# Substitutions in a nanobody against a Macrococcus phage terminase small subunit

The binder covered a helical surface of the P27 family phage terminase small subunit from Macrococcus, where aromatic and aliphatic side chains lay among charged ones. All structures and outcomes here were computed, and none was tested experimentally.

Target: MESIKHAYYGDIRAYLGDNYRESDEYIISLYMDTHALYVALKEQLKNEDIIIKDTDEHGQIRYKKNPLIKEVLKYSNLLVSLLNSLGMTPNKR

Starting nanobody: QVQLVESGGALVQPGGSLRLSCAASGFDVIDAFLRWYRQAPGKEREWVAGMLPASNVTSYEDSVKGRFTISRDDARNTVYLQMNSLKPEDTAVYYCNVYVNGEYWGQGTQVTVSS

Backbone model:
Amino acid sequence: MESIKHAYYGDIRAYLGDNYRESDEYIISLYMDTHALYVALKEQLKNEDIIIKDTDEHGQIRYKKNPLIKEVLKYSNLLVSLLNSLGMTPNKR
Amino acid sequence: QVQLVESGGALVQPGGSLRLSCAASGFDVIDAFLRWYRQAPGKEREWVAGMLPASNVTSYEDSVKGRFTISRDDARNTVYLQMNSLKPEDTAVYYCNVYVNGEYWGQGTQVTVSS
Repeated sequence: MESIKHAYYGDIRAYLGDNYRESDEYIISLYMDTHALYVALKEQLKNEDIIIKDTDEHGQIRYKKNPLIKEVLKYSNLLVSLLNSLGMTPNKR
Repeated sequence: QVQLVESGGALVQPGGSLRLSCAASGFDVIDAFLRWYRQAPGKEREWVAGMLPASNVTSYEDSVKGRFTISRDDARNTVYLQMNSLKPEDTAVYYCNVYVNGEYWGQGTQVTVSS
């Protein structure tokens, strides 16, 4: 039985292979945390409306974009950025 | 509810090819860590191939590199393992495995490589 850390920490280490550096541990940790948050937010958004009806203190009705959309996009971009950091070698210059 | 259903296991001759499929429901395959494992009779289950979320980043166990390819069809929400140049030592039950908000396993599909 594999632990949660082995379950996807090992996936990232397999990608890095011989290119692994100890400094990658911070990026790997951040990637795993970001992925967990991204999955949780995306699941919550599936259960909510894209456009939210809101009523202010004066009884006025307004419609706004669900703020979870912005968060999901932010974490999606961060995941891509973290993968690029792990996958792009600076010694290509 | 997460479900994984493998298919495509068969009896093939050495040098043959098979494509395994893993139909997923309850999550989007693009968001998950995707893996294939295999277990030969009397042996420990071993990792074969993996793919990282939202990417084409893949990795393979040394004995299958160049012969096996993991892939993903987001529209069909399905994971594949293309197995070429099959050898008798590839004989095993193959399992689809994903990590998304937890770890999930399929039921397995039998691949037998024998003359």

Numbering ran sequentially along each chain, without an antibody scheme. Initially, the binder's CDR1 loop paired D28 and D31 with target lysines, laid F33 against aromatic residues and set R35 opposite target D11. CDR2 reached target Y15 and H35, and CDR3 met target Y8 and V39. Each candidate was built from the best design so far and compared with it.

## P to F at position 53

This candidate was a poorer predicted binder. In CDR2, P53 had rested on target H35, and with phenylalanine no reliable complex was modelled. The larger ring may not have fitted, or the loop may have needed proline's rigidity.

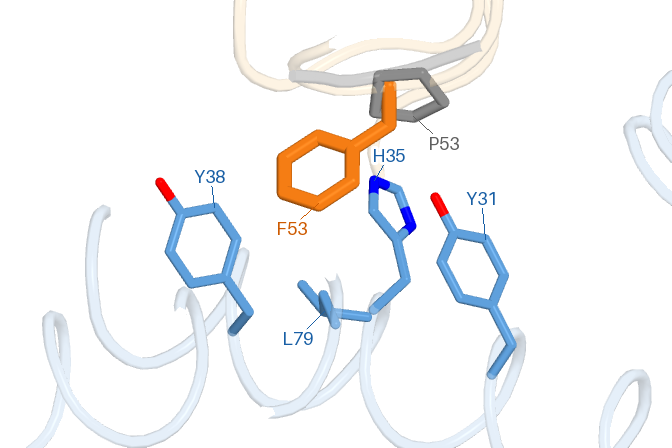
P to F at 53 near target Y31, H35 and Y38, with the old side chain gray, the new orange and target residues blue. Each close-up shows one of several predicted models, with close polar atoms joined by dashes; the discussion ignores those that don't recur across predictions.

## L to F at position 52, A to L at 54, Y to D at 99

Predicted affinity was higher, and all three substitutions were kept. In CDR2, F52 extended leucine's contact with target D11 to I12, Y15 and M88, while L54 reached target Y38, S76 and L79, where alanine had made no lasting contact. In CDR3, D99 only grazed target A7 and Y8, against which tyrosine had packed. Added hydrophobic burial plausibly outweighed that loss.

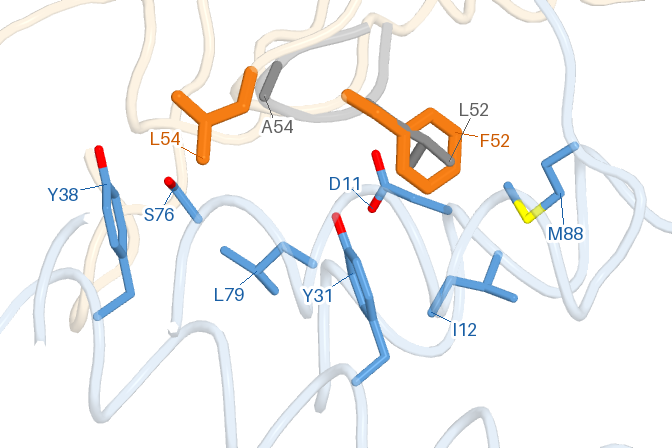
L to F at 52 and A to L at 54 near target I12, Y38 and L79.

## D to N at position 31, L to S at 54, N to V at 56

Predicted affinity fell sharply, leaving no dependable pose. Binder D31 had formed a salt bridge with target K42, which neutral asparagine cannot do, and serine removed L54's hydrophobic bulk. Either could have mattered, as could replacing N56 beside target P90.

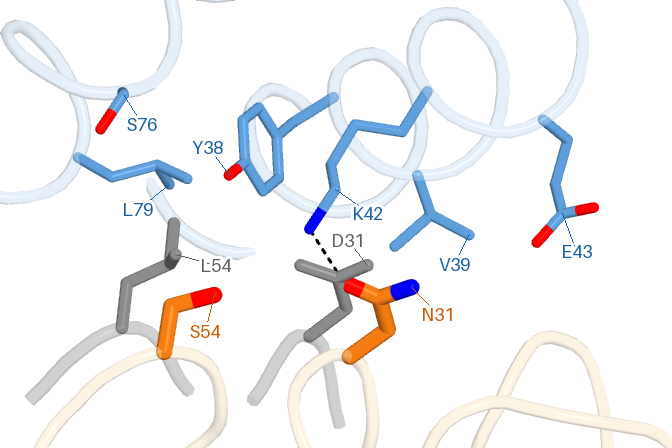
D to N at 31 and L to S at 54 near target Y38, K42 and L79.

## F to L at position 52, N to T at 56, D to Y at 99, E to D at 103

Predicted affinity was about the same, so nothing was adopted. Binder L52 kept only target D11 and T56 lost target P90, but Y99 packed against target Y8 and D103 hydrogen-bonded to it. Gains in CDR3 may have offset losses in CDR2.

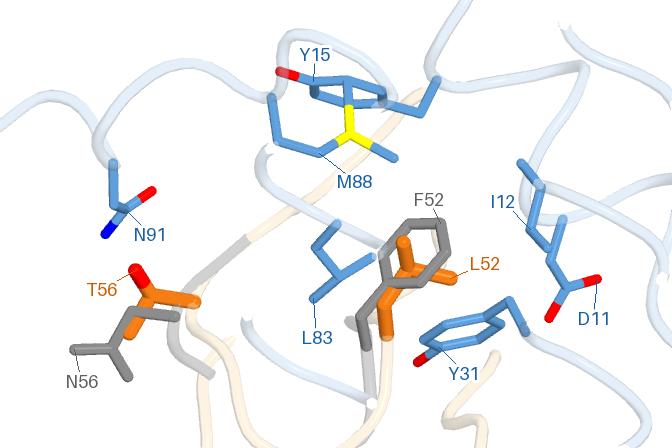
F to L at 52 and N to T at 56 near target D11, I12 and Y15.

## I to D at position 30, N to Y at 56, T to H at 58, N to Y at 101

The result was a poorer predicted binder. In CDR3, Y101 still lay on target V39 but traded asparagine's hydrogen bond to the target A36 backbone for one to E43. Binder Y56 loosened from target P90, D30 lost a faint contact with target K42, and position 58 remained marginal. No single cause stood out.

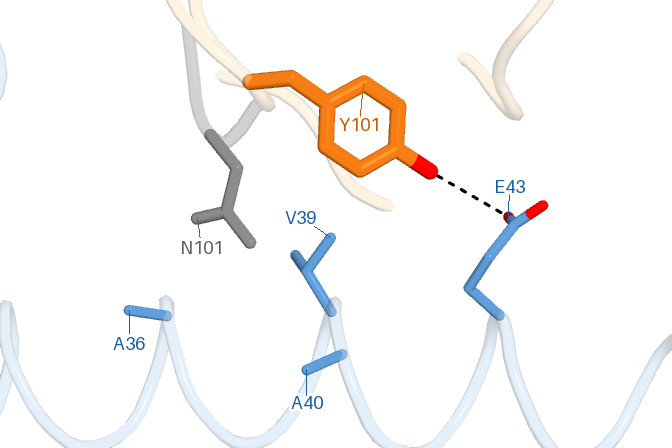
N to Y at 101 near target A36, V39 and E43.

## D to N at position 28, P to S at 53, L to I at 54, N to F at 101

This was a much poorer predicted binder, with no convincing placement. The substitutions removed the charge pairing binder D28 with target K42 and K46, the proline beside target H35 and the amide at 101, and reshaped the side chain at 54. Their effects could not be separated.

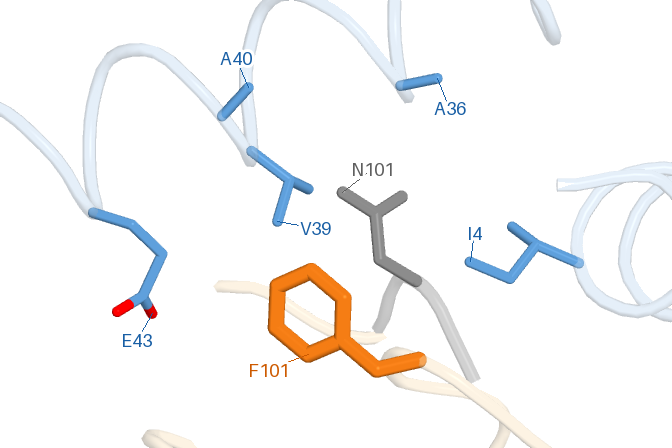
N to F at 101 near target A36, V39 and E43.

## D to E at position 28, D to N at 31, F to K at 33, S to R at 59

Predicted affinity was far lower, and the pose became uncertain. Binder F33 had nestled among target Y8, D11, Y31 and H35, a largely aromatic site probably ill suited to lysine. The candidate also lost the charge at 31, lengthened the acid at 28 and placed bulky arginine where S59 had met target Y15.

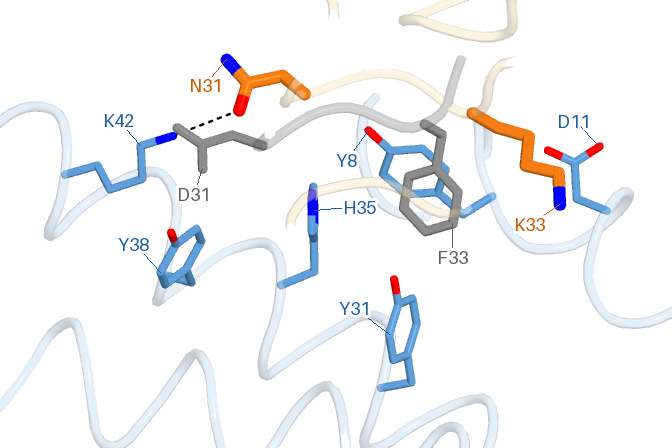
D to N at 31 and F to K at 33 near target Y8, H35 and K42.

## D to G at position 28, P to G at 53, D to G at 99, V to I at 100

Predicted affinity dropped. Binder G28 lost the salt bridges to target K42 and K46, and G53 left target H35. I100 kept target V39 and gained a backbone hydrogen bond to Y8, which G99 merely brushed. Three glycines may also have loosened the loops.

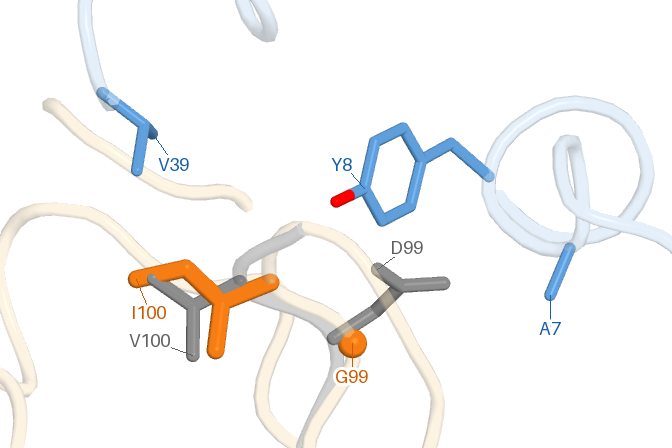
D to G at 99 and V to I at 100 near target A7, Y8 and V39.

## F to M at position 33

Predicted affinity was essentially unchanged, and phenylalanine stayed. Methionine held target Y8 and D11 while losing Y31 and H35, suggesting that a flexible hydrophobic side chain could replace the ring.

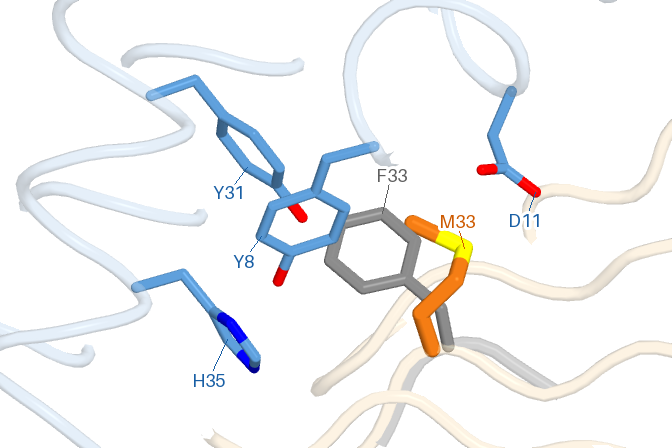
F to M at 33 near target Y8, D11, Y31 and H35.

## F to R at position 33, F to H at 52, E to Y at 103

A far poorer predicted binder resulted, without a credible complex. Both phenylalanines had covered nonpolar surface, including target Y8 and I12, so their polar replacements were likelier causes than the loss of binder E103, which had lacked stable contacts.

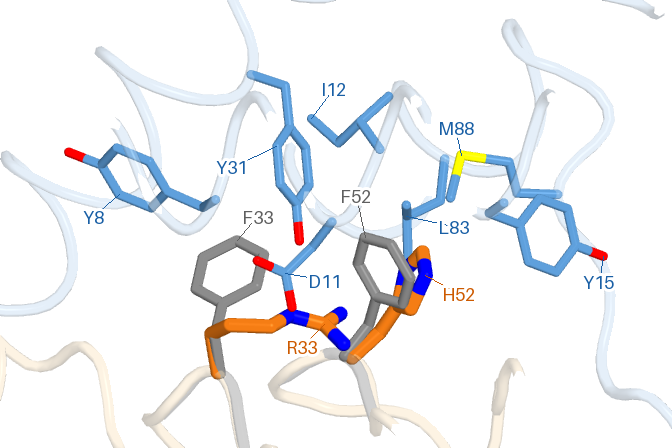
F to R at 33 and F to H at 52, overlaid on the earlier pose near target Y8, I12 and Y15.

## D to Y at position 31, S to A at 55, E to F at 103

Predicted affinity fell steeply, and no pose was secure. Binder S55 and E103 had made little contact, whereas D31 had engaged target H35, Y38 and K42. Replacing that small acid with a large ring was the likeliest cause.

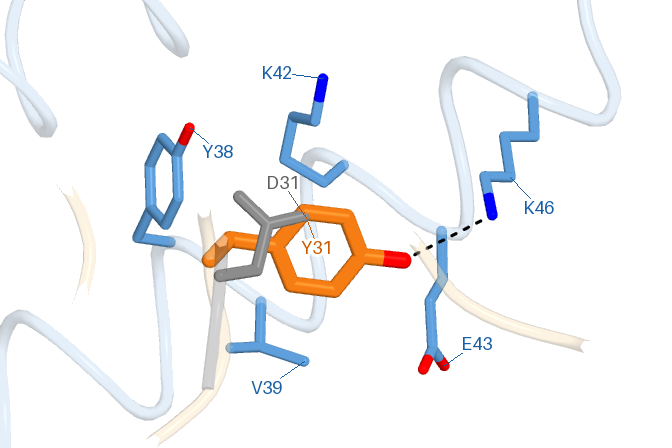
D to Y at 31 near target Y38, K42 and K46.

## D to V at position 28, D to A at 31, V to L at 57, E to N at 103

This too was a much poorer predicted binder with no reliable pose. Both acids facing target K42 were gone, probably the main damage, although leucine might also have crowded the site V57 had occupied against target Y15, M88, T89 and P90.

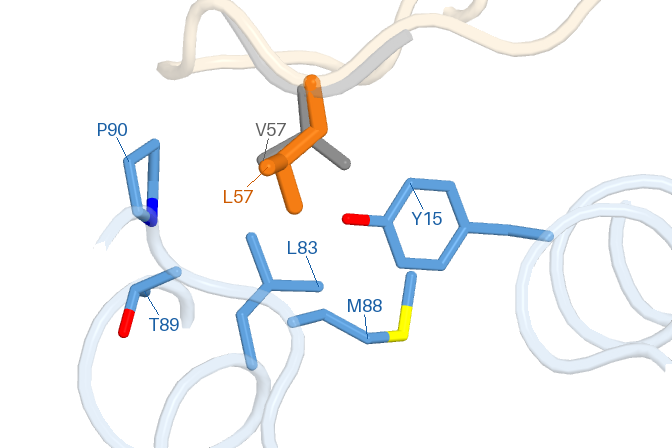
V to L at 57 near target Y15, M88 and P90.

## F to L at position 52

Alone, this substitution gave a better predicted binder and was carried forward. Leucine retained target I12 and Y15 but released D11 and M88. Meanwhile binder F33 reached target M32, and binder M51 formed a backbone hydrogen bond to target Y15. The smaller side chain perhaps let its neighbours settle closer.

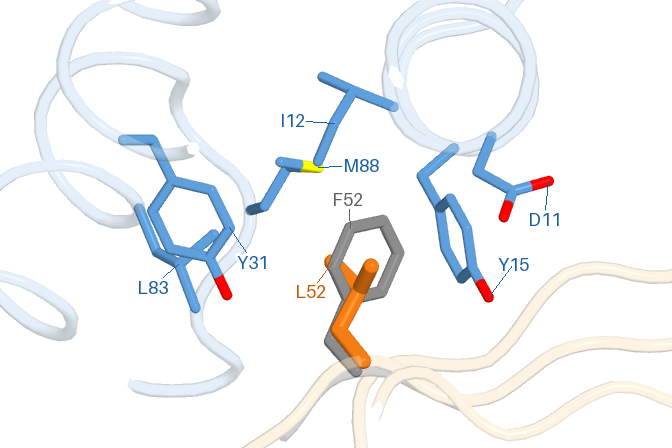
F to L at 52 near target I12, Y15 and M88.

## M to W at position 51, P to L at 53, D to K at 99, V to Q at 100

Predicted affinity was much lower, with no trustworthy pose. Added bulk in CDR2 may have disturbed the contacts of M51 with target Y15 and P53 with target H35. CDR3 also reversed a charge and put a polar group where V100 had met target V39.

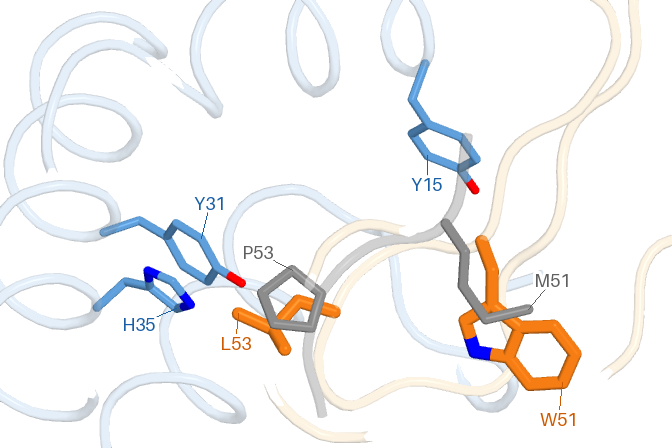
M to W at 51 and P to L at 53 near target Y15 and H35.

## S to F at position 59

This single substitution made a far poorer predicted binder. Phenylalanine packed against target D11, A14 and Y15 but lacked serine's hydrogen bond to the A14 backbone. The new contacts of binder F33 and M51 also vanished, suggesting that the ring displaced its neighbours.

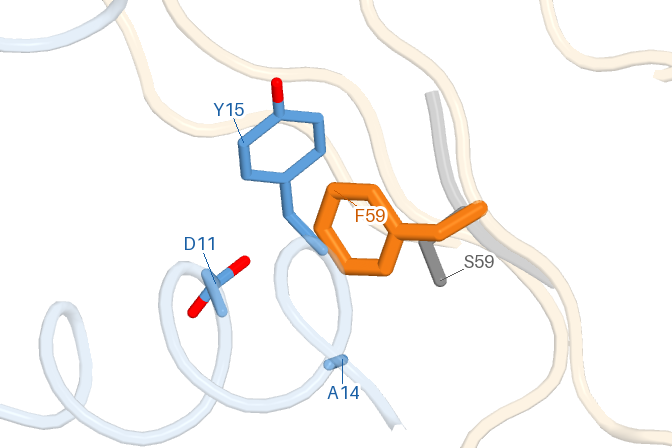
S to F at 59 near target D11, A14 and Y15.

## D to E at position 28, R to L at 35, G to N at 50, S to T at 55

Predicted affinity was far lower, and the nanobody docked differently. Binder E28 formed no salt bridges, T55 made no lasting contact, and L35 and N50 met target K65 and I51, respectively. G50 had hydrogen-bonded to target Y15 through its backbone, perhaps leaving no room for a side chain.

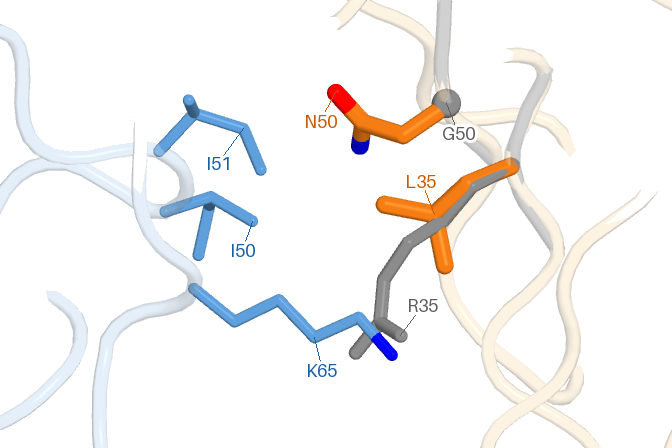
R to L at 35 and G to N at 50 near target I51 and K65, with the old binder overlaid on the new pose.

## G to A at position 50, L to Q at 52, V to G at 100, G to E at 102

The candidate was a much poorer predicted binder and could not be placed reliably. It removed hydrophobic side chains facing target I12 and Y15 (from 52) and V39 (from 100), and replaced two glycines. Lost packing and loop strain were both plausible causes.

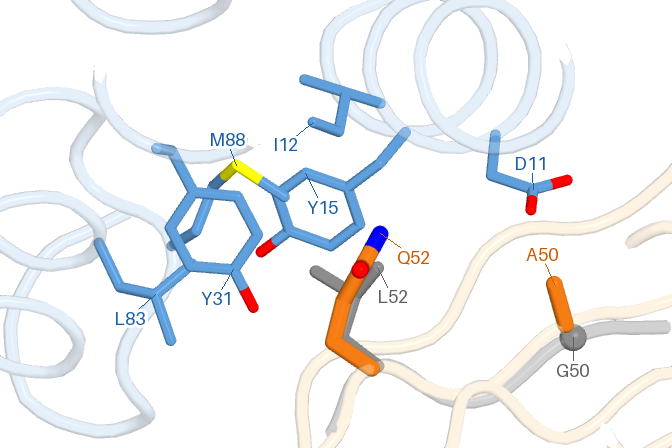
G to A at 50 and L to Q at 52 near target I12 and Y15.

## L to I at position 34, N to Q at 56, V to G at 57, D to Y at 99

Predicted affinity rose, and all four substitutions were retained. Where D99 had skimmed target H35, Y99 packed against target I4, K5, Y8 and H35. Binder I34, Q56 and G57 made little or no contact, but L52 gained target D11 and L83, possibly through room freed at 57. The tyrosine was a plausible contributor, though not tested alone.

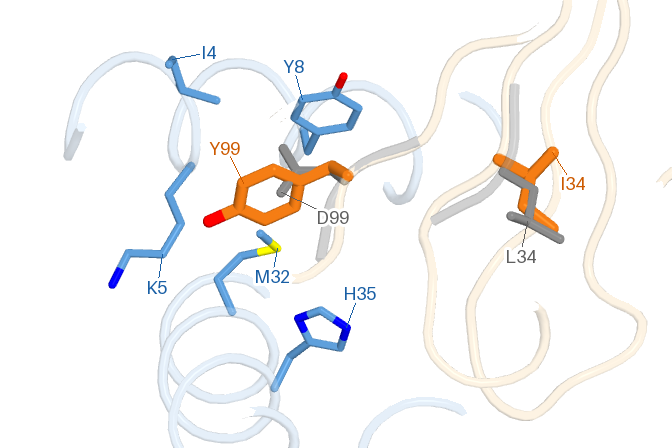
L to I at 34 and D to Y at 99 near target I4, K5, Y8 and H35.

## S to P at position 55, Y to N at 99, V to P at 100, E to R at 103

Predicted affinity declined greatly. Binder N99 kept target Y8 and hydrogen-bonded to the A7 backbone, but lost I4, K5 and H35. P100 left target V39, and R103 lost glutamate's hydrogen bond to target Y8. Although P55 gained target V80 and L83, neighbouring L54 lost target S76 and L79, so packing seemed to suffer in both loops.

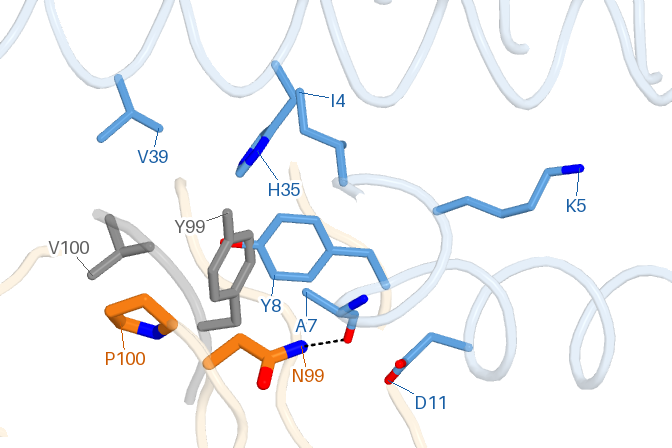
Y to N at 99 and V to P at 100 near target I4, Y8 and V39.

## The final design and what the target favored

The best design overall was a far better predicted binder than the start, with a confidently modelled interface. Its net changes were I34, L54, Q56 and G57, since positions 52 and 99 had reverted.

Final nanobody: QVQLVESGGALVQPGGSLRLSCAASGFDVIDAFIRWYRQAPGKEREWVAGMLPLSQGTSYEDSVKGRFTISRDDARNTVYLQMNSLKPEDTAVYYCNVYVNGEYWGQGTQVTVSS

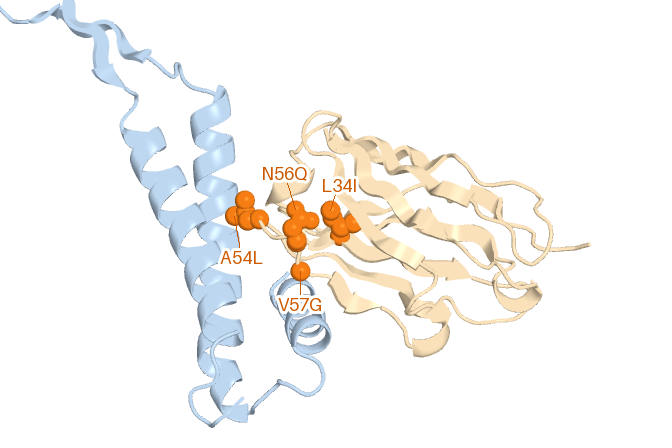
The final complex, with the target pale blue, the binder pale orange and side chains differing from the start as orange spheres.

The predictions favored aspartates at binder positions 28 and 31, facing target K42 and K46, and a hydrophobic residue at 33, phenylalanine or methionine, beside target Y8. They favored leucine at 52 against target I12 and Y15, proline at 53 against H35, and leucine at 54 against Y38 and L79. In the final model, binder Y99 and E103 engaged target Y8, V100 covered target V39, and R35 paired with target D11.

The clearest things to avoid were large rings at 53 and 59, each tested alone. Combined substitutions also argued, less directly, against removing the CDR1 acids, placing polar or charged groups at 33 or 52, and adding a side chain at 50. On this surface, predicted affinity seemed to depend more on snug fit than on added bulk.